How does an antibody grip a protein surface crowded with charge? The target is a bacterial acylphosphatase, and the site is a sheet of strands with adjoining loops, where arginines lie among acidic and hydrophobic side chains. A binder must pay for stripping water from those charges, and a group that attracts one residue may repel its neighbour.

None of these binders has been made or tested, so every structure and every effect on binding is a prediction.

Target sequence: MTRALVFVRGRVQGVGFRWWTRARALELGLVGHARNMADGRVEVLAQGSPEAVQALVDLLREDPSTRSRPGRVDSVVVQHHAPREGLDGFLER

Starting antibody Fv: VH: QVQLVQSGAEVKKPGASVKVSCKASGYTSDDVIIHWVRQAPGQGLEWMGWIDIDTGGTNYAQKVQGRVTMTADTSTSTAYMDLRSLRSDDTAVYYCARGLVTSDDSVWGQGTTVTVSS VL: DIVMTQTPLSLSVTPGQPASISCKSSQSLERYEGVYDLYWYLQKPGQPPQLLIYEASNRASGVPDRFSGSGSGTDFTLKISRVEAEDVGIYYCMQGLEAPITFGQGTKVEIK

Binder residues carry HC or LC, for heavy or light chain, and residues without a prefix belong to the target. Numbering runs sequentially along each chain rather than by an antibody scheme. Each variant is built on, and compared with, the best design so far, called the parent.

## Variant 1

Suppose we are deciding whether to order HC T55D + HC T102G. Should it bind better or worse than the starting design?

Result: Far worse, by prediction. In the parent, HC Thr102 in CDR-H3 rests against Met37 and hydrogen-bonds to Arg41, while HC Thr55 in CDR-H2 grazes Arg9, Arg72 and Asp74. The variant cannot be placed reliably on the target. Glycine may loosen its loop, or the new acid may repel Asp74, but we cannot separate the two.

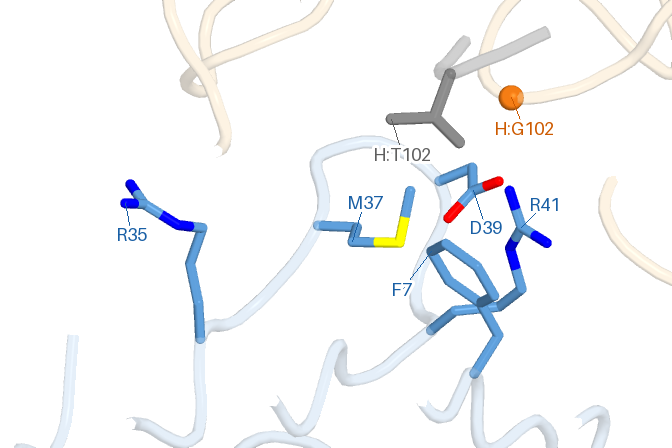
HC T102G, with the old side chain gray, the new one orange, and target residues including Met37 and Arg41 blue. Only one of the repeated predictions is pictured each time, with dashes for its possible hydrogen bonds; some don't hold up in repeat predictions, and the text doesn't count them.

## Variant 2

What would you expect HC T102S + LC E33L to do to binding, if anything?

Result: Probably strengthen it. HC Ser102 gives up the hydrogen bond to Arg41 and keeps only light contact. In CDR-L1, LC Glu33 had salt bridges to Arg3 and Arg84, whereas LC Leu33 lies against Arg84 and Gly86, with a backbone hydrogen bond to Arg84.

Nearby, HC Val101 gains contact with Ala38 and a backbone hydrogen bond to Arg41, and LC Glu30 gains a backbone hydrogen bond to Arg93. The loops may be settling more favorably, though neither substitution can claim the credit alone. Both are carried forward.

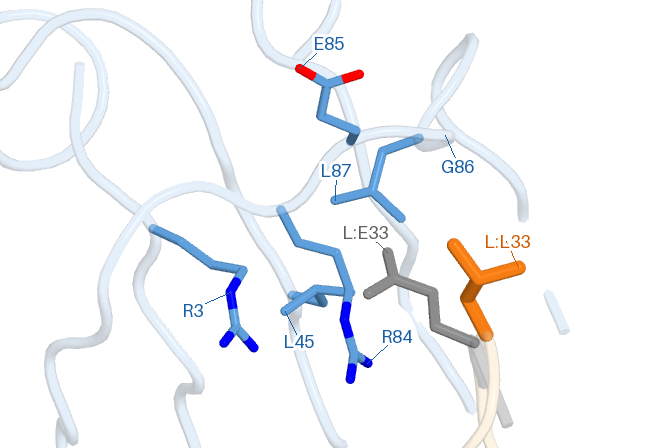
LC E33L, shown with Arg3, Arg84, Gly86 and Leu87.

## Variant 3

Assume we introduce LC R31H. Is binding predicted to drop?

Result: Yes, steeply. LC Arg31 in CDR-L1 forms a salt bridge with Glu43 and a backbone hydrogen bond to Arg93, and lies against Arg35 despite their like charges. With histidine, no dependable bound arrangement emerges. Being shorter and mostly neutral, it probably cannot replace the pairing with Glu43.

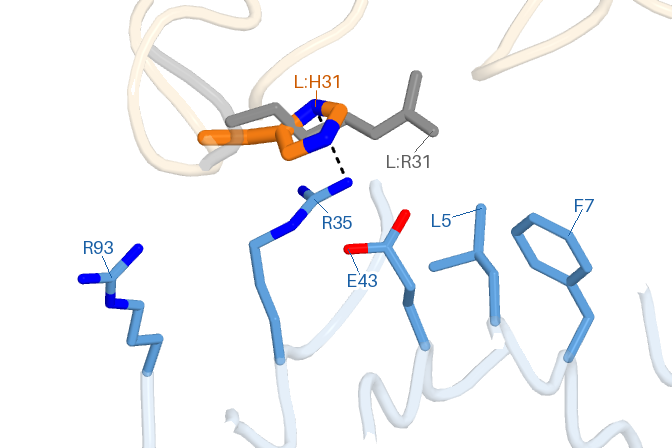
LC R31H, shown with Arg35, Glu43 and Arg93.

## Variant 4

In which direction does HC D30S + LC D37N push predicted binding?

Result: Far downward. In the parent, HC Asp30 in CDR-H1 just brushes Val77, and LC Asp37 in CDR-L1 forms a salt bridge with Arg35. The variant's position on the target is uncertain. Asparagine keeps aspartate's shape without its charge, so a weaker attraction to Arg35 is plausible, but the HC substitution may also cost.

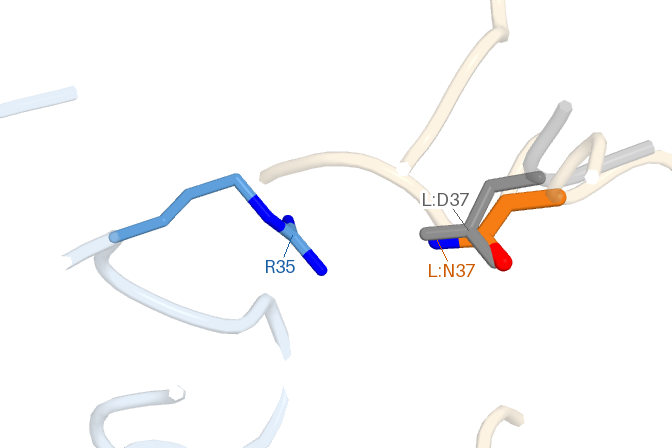
LC D37N, shown with Arg35.

## Variant 5

Would LC R31Y + LC Y32F bind better or worse than the parent?

Result: Much worse, as modelled, and no trustworthy complex forms. The pair removes the charge with which LC Arg31 meets Glu43, along with the hydroxyl of LC Tyr32, whose side chain sits against Leu5, His33, Glu43 and Leu45. Variant 3 makes the lost arginine a suspect, although this pair cannot prove it.

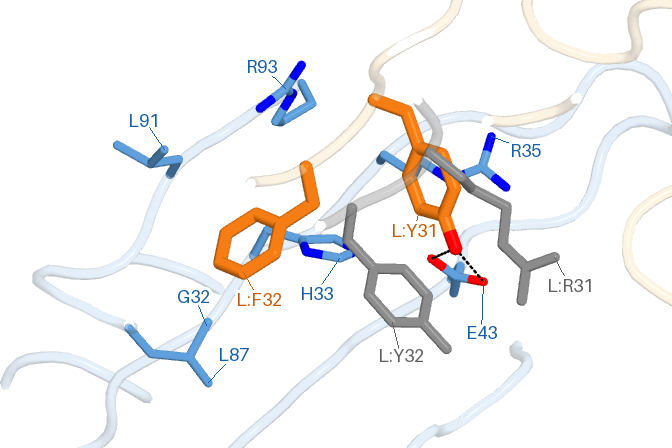
LC R31Y + LC Y32F, shown with His33, Arg35, Glu43 and Arg93.

## Variant 6

What do you expect from LC R31Y alone?

Result: Probably much weaker binding. Again there is no reliable placement, even with LC Tyr32 intact, so replacing LC Arg31 is enough. Like histidine, tyrosine offers a ring where Glu43 appears to favor a long, positive side chain.

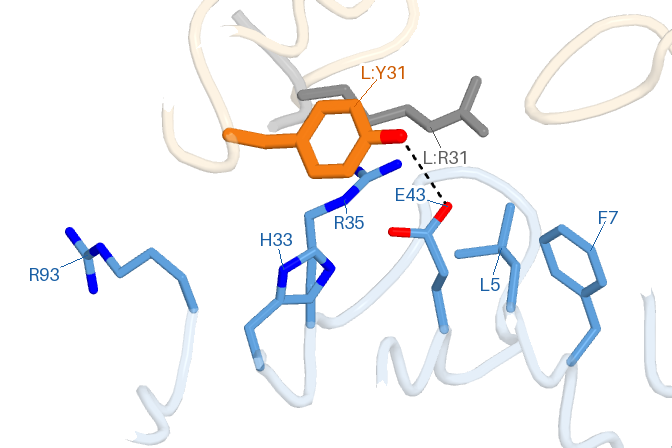
LC R31Y, shown with Phe7, Arg35, Glu43 and Arg93.

## Variant 7

Suppose we make HC V101K. Does predicted binding fall?

Result: Yes, a long way. HC Val101 in CDR-H3 nestles against Met37, Ala38 and Asp39 while its backbone bonds to Arg41. You might hope that lysine would reach Asp39, but no convincing complex appears. A long, charged chain probably fits poorly in this close contact near Arg41.

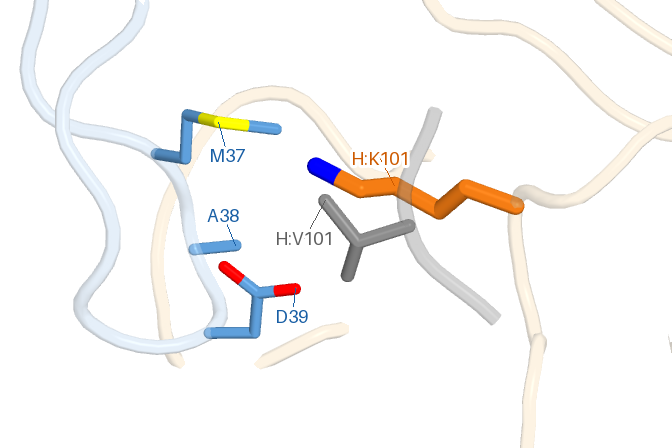
HC V101K laid onto the parent's pose, with Met37, Ala38 and Asp39.

## Variant 8

Which way does HC D52E + LC L33Q move binding?

Result: Sharply downward in the prediction. The parent's HC Asp52 in CDR-H2 makes a salt bridge with Arg9, and LC Leu33 lies against Arg84 and Gly86. The variant's contacts are too uncertain to read. Glutamate keeps the charge but may carry it too far, while glutamine makes a nonpolar contact polar. Either could be responsible.

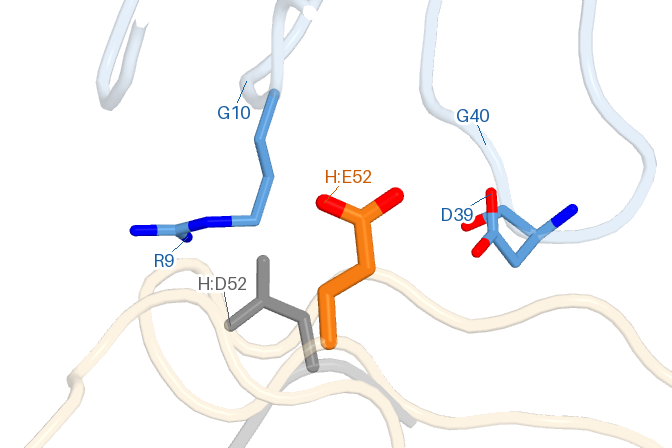
HC D52E laid onto the parent's pose, with Arg9, Gly10, Asp39 and Gly40.

## Variant 9

If we order HC T55S, should we expect a better or a worse binder?

Result: Better; predicted binding improves. HC Thr55 skims Arg9, Arg72 and Asp74, and HC Ser55 skims only Arg72 and Asp74. Losing a methyl group might ease the loop's fit beside Arg9, but the contacts do not really explain the gain. This variant becomes the parent.

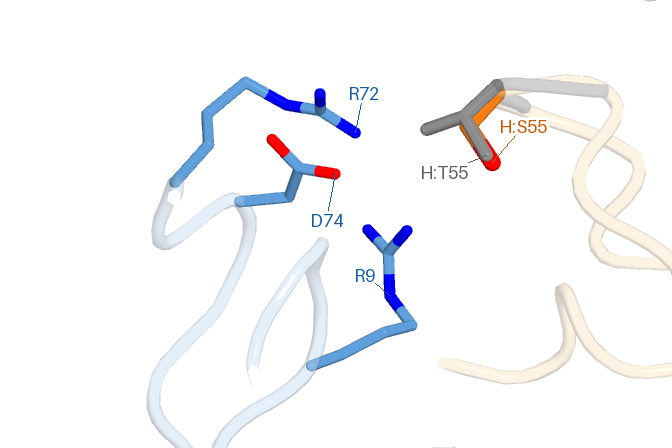
HC T55S, shown with Arg9, Arg72 and Asp74.

## Variant 10

What, if anything, should HC H35Y + LC D37Q do to binding strength?

Result: Probably weaken it greatly. In this parent, HC His35 in CDR-H1 only just reaches Asp39, and LC Asp37 has only slight contact with Arg35. The variant finds no well-defined position. Tyrosine may crowd the interface, or removing the acid may sacrifice attraction to Arg35, since charges act beyond touching distance.

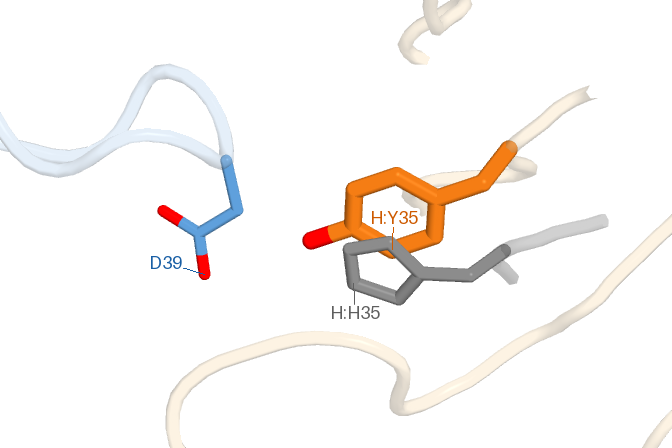
HC H35Y, shown with Asp39.

## Variant 11

Assume HC D54V + LC R31D goes in. Is a drop in binding predicted?

Result: Yes, a large one, with no credible bound structure. Valine cannot keep the salt bridge from HC Asp54 in CDR-H2 to Arg9. Replacing LC Arg31 with aspartate, meanwhile, puts an acid where the parent pairs with Glu43. Both look costly, though their shares are unknown.

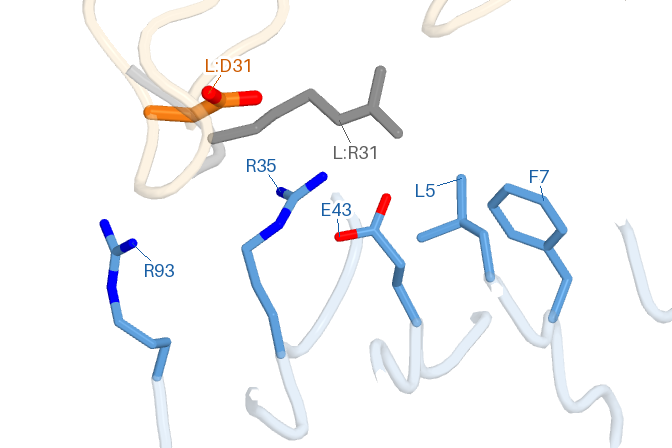
LC R31D, shown with Arg35, Glu43 and Arg93.

## Variant 12

In which direction does HC S55E + HC N59I send computed binding?

Result: Steeply downward. Where HC Ser55 made glancing contact, HC Glu55 gains a salt bridge to Arg72 but also presses against the like-charged Asp74. HC position 59, also in CDR-H2, has no consistent target contact before or after. Repulsion may outweigh the new bridge, which would fit variant 1, although neither variant isolates the acid.

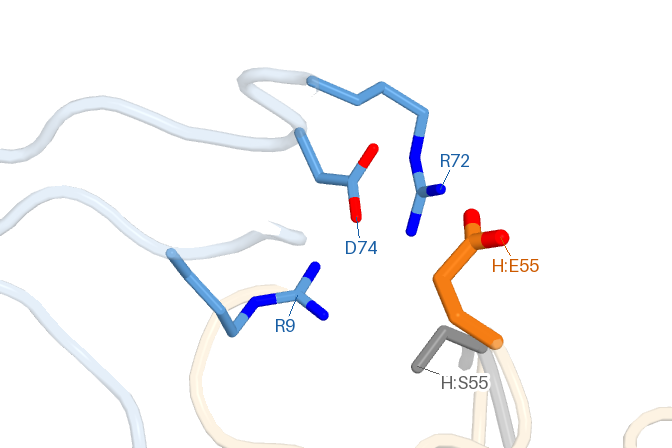
HC S55E, shown with Arg9, Arg72 and Asp74.

## Variant 13

Does LC Y32F make a better or a worse binder than the parent?

Result: Neither; predicted binding is about the same. LC Phe32 rests against His33 and Leu45 just as LC Tyr32 does, suggesting that the ring supplies the contact and the hydroxyl adds little. The parent keeps its tyrosine.

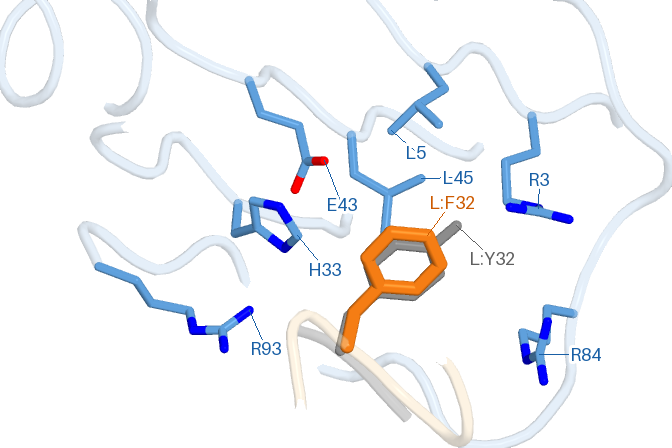
LC Y32F, shown with Leu5, His33, Glu43 and Leu45.

## Variant 14

What effect would you expect from LC D37L?

Result: Probably a severe weakening. LC Asp37 makes only marginal contact with Arg35, yet with leucine the complex is no longer modelled reliably. This time the position is tested alone, and the loss agrees with the pairs containing asparagine and glutamine. A negative charge near Arg35 seems to matter.

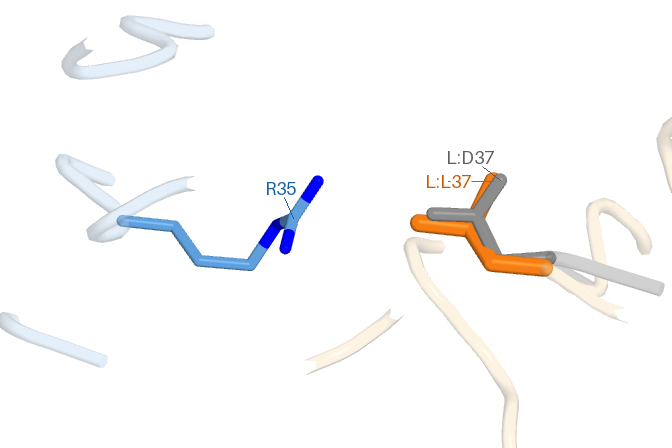
LC D37L, shown with Arg35.

## Variant 15

Suppose LC L33Q is introduced by itself. Is binding predicted to drop?

Result: Yes, heavily. LC Gln33 still lies against Arg84 and hydrogen-bonds to it, but lacks the leucine's backbone bond and its contact with Gly86. Elsewhere, HC His35 gains contact with Asp39, LC Ile101 meets Ala38, and LC Leu97 gains a backbone hydrogen bond to Arg35. These mixed changes do not explain so large a loss.

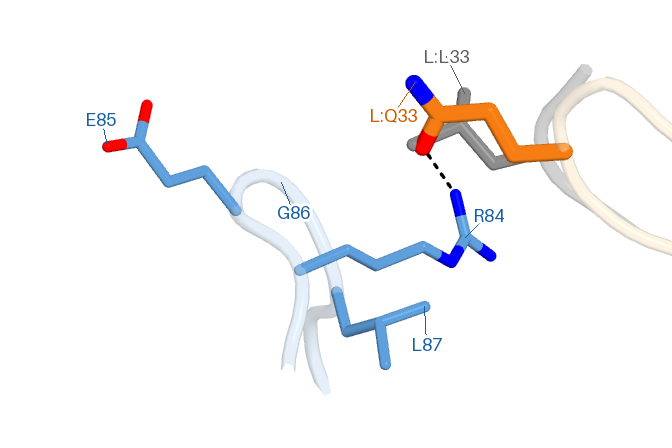
LC L33Q, shown with Arg84, Glu85, Gly86 and Leu87.

## Variant 16

Where does HC D30I push binding?

Result: Far downward, as computed. HC Asp30 brushes Ser75 and Val77, whereas HC Ile30 holds no lasting contact. The backbone hydrogen bond from HC Val101 to Arg41 also disappears. That loss in another loop suggests that a peripheral substitution can shift how the antibody sits.

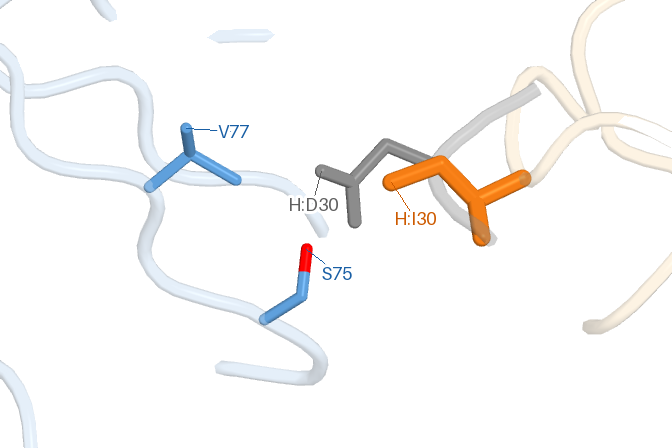
HC D30I, shown with Ser75 and Val77.

## Variant 17

Consider ordering HC V101F + HC S102Y. Would it bind better or worse?

Result: Far worse, by prediction. HC Tyr102 leans on Met37, which the serine only grazed. HC Phe101 keeps Ala38 and Asp39 but loses Met37 and the backbone bond to Arg41, and LC Glu30 loses its backbone bond to Arg93. Together, the rings may be too bulky for CDR-H3 to seat closely.

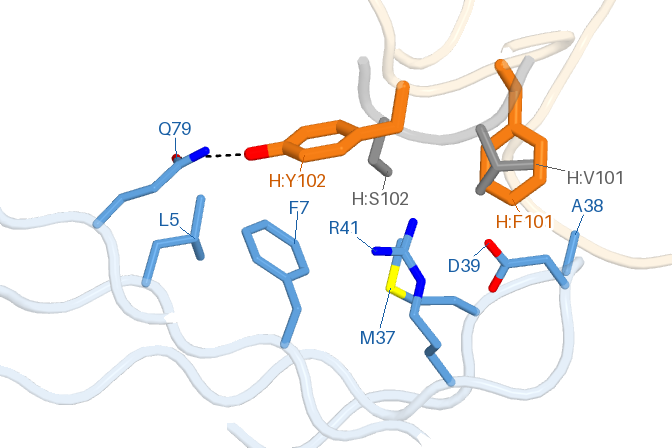
HC V101F + HC S102Y, shown with Met37, Ala38, Asp39 and Arg41.

## Variant 18

What would you expect LC E30L + LC L33E to do to binding?

Result: Probably strengthen it. In CDR-L1, LC Leu30 retains only a light touch on Arg93, where the glutamate made a backbone hydrogen bond. The restored LC Glu33 keeps the backbone bond to Arg84, trades packing against Arg84 and Gly86 for Leu87, and adds a salt bridge to Arg3. In effect, the loop's acid moves to a place where it has a charged partner, which may explain the gain, though neither substitution is isolated. Both are kept.

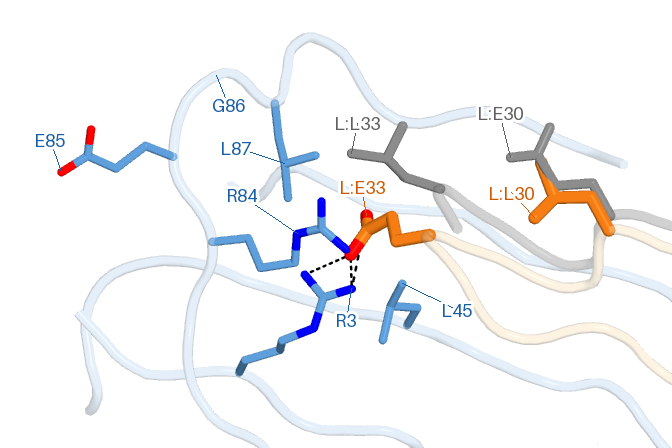
LC E30L + LC L33E, shown with Arg3, Arg84, Gly86 and Leu87.

## What does this target want?

Variant 18 is the best design overall, with a confidently modelled interface and predicted binding far better than the start's. Its net changes are HC T55S + HC T102S + LC E30L.

Final sequence: VH: QVQLVQSGAEVKKPGASVKVSCKASGYTSDDVIIHWVRQAPGQGLEWMGWIDIDSGGTNYAQKVQGRVTMTADTSTSTAYMDLRSLRSDDTAVYYCARGLVSSDDSVWGQGTTVTVSS VL: DIVMTQTPLSLSVTPGQPASISCKSSQSLLRYEGVYDLYWYLQKPGQPPQLLIYEASNRASGVPDRFSGSGSGTDFTLKISRVEAEDVGIYYCMQGLEAPITFGQGTKVEIK

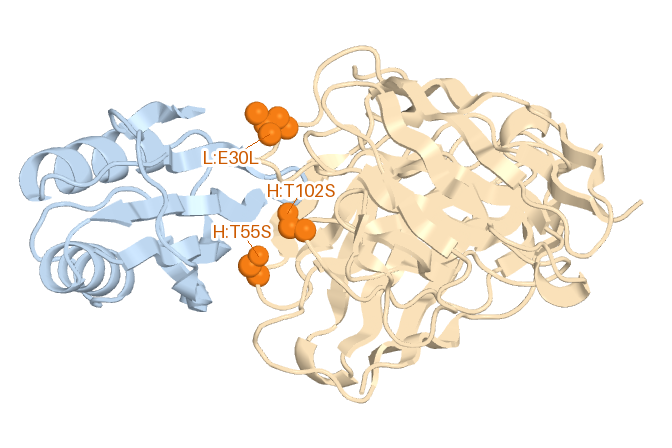
The whole final complex, with the target pale blue, the binder pale orange, and side chains that differ from the start as orange spheres.

The predictions favor well-placed charges: HC Asp52 and HC Asp54 at Arg9, and LC Arg31 at Glu43. The case for the arginine is firmer, since those aspartates are changed only alongside other residues. LC Glu33 adds a pairing with Arg3, though leucine also serves there. In the improved designs, both make a backbone bond to Arg84 that the disfavored glutamine lacks.

Around those charges, the predictions favor an aromatic ring at LC position 32 against His33 and Leu45, compact HC Val101 against Ala38 and Asp39, and small serines at HC positions 55 and 102, with only the former tested alone. HC Trp50 on the Ala38 to Gly40 loop and the backbone of LC Leu97 at Arg35 also form part of the interface, but neither is varied.

The predictions argue against rings or an acid in place of LC Arg31, bulk or positive charge at HC position 101, and probably an acid at HC position 55 beside Asp74. They also favor keeping HC Asp30 and LC Asp37, where the contacts look modest but a hydrophobic replacement costs a great deal.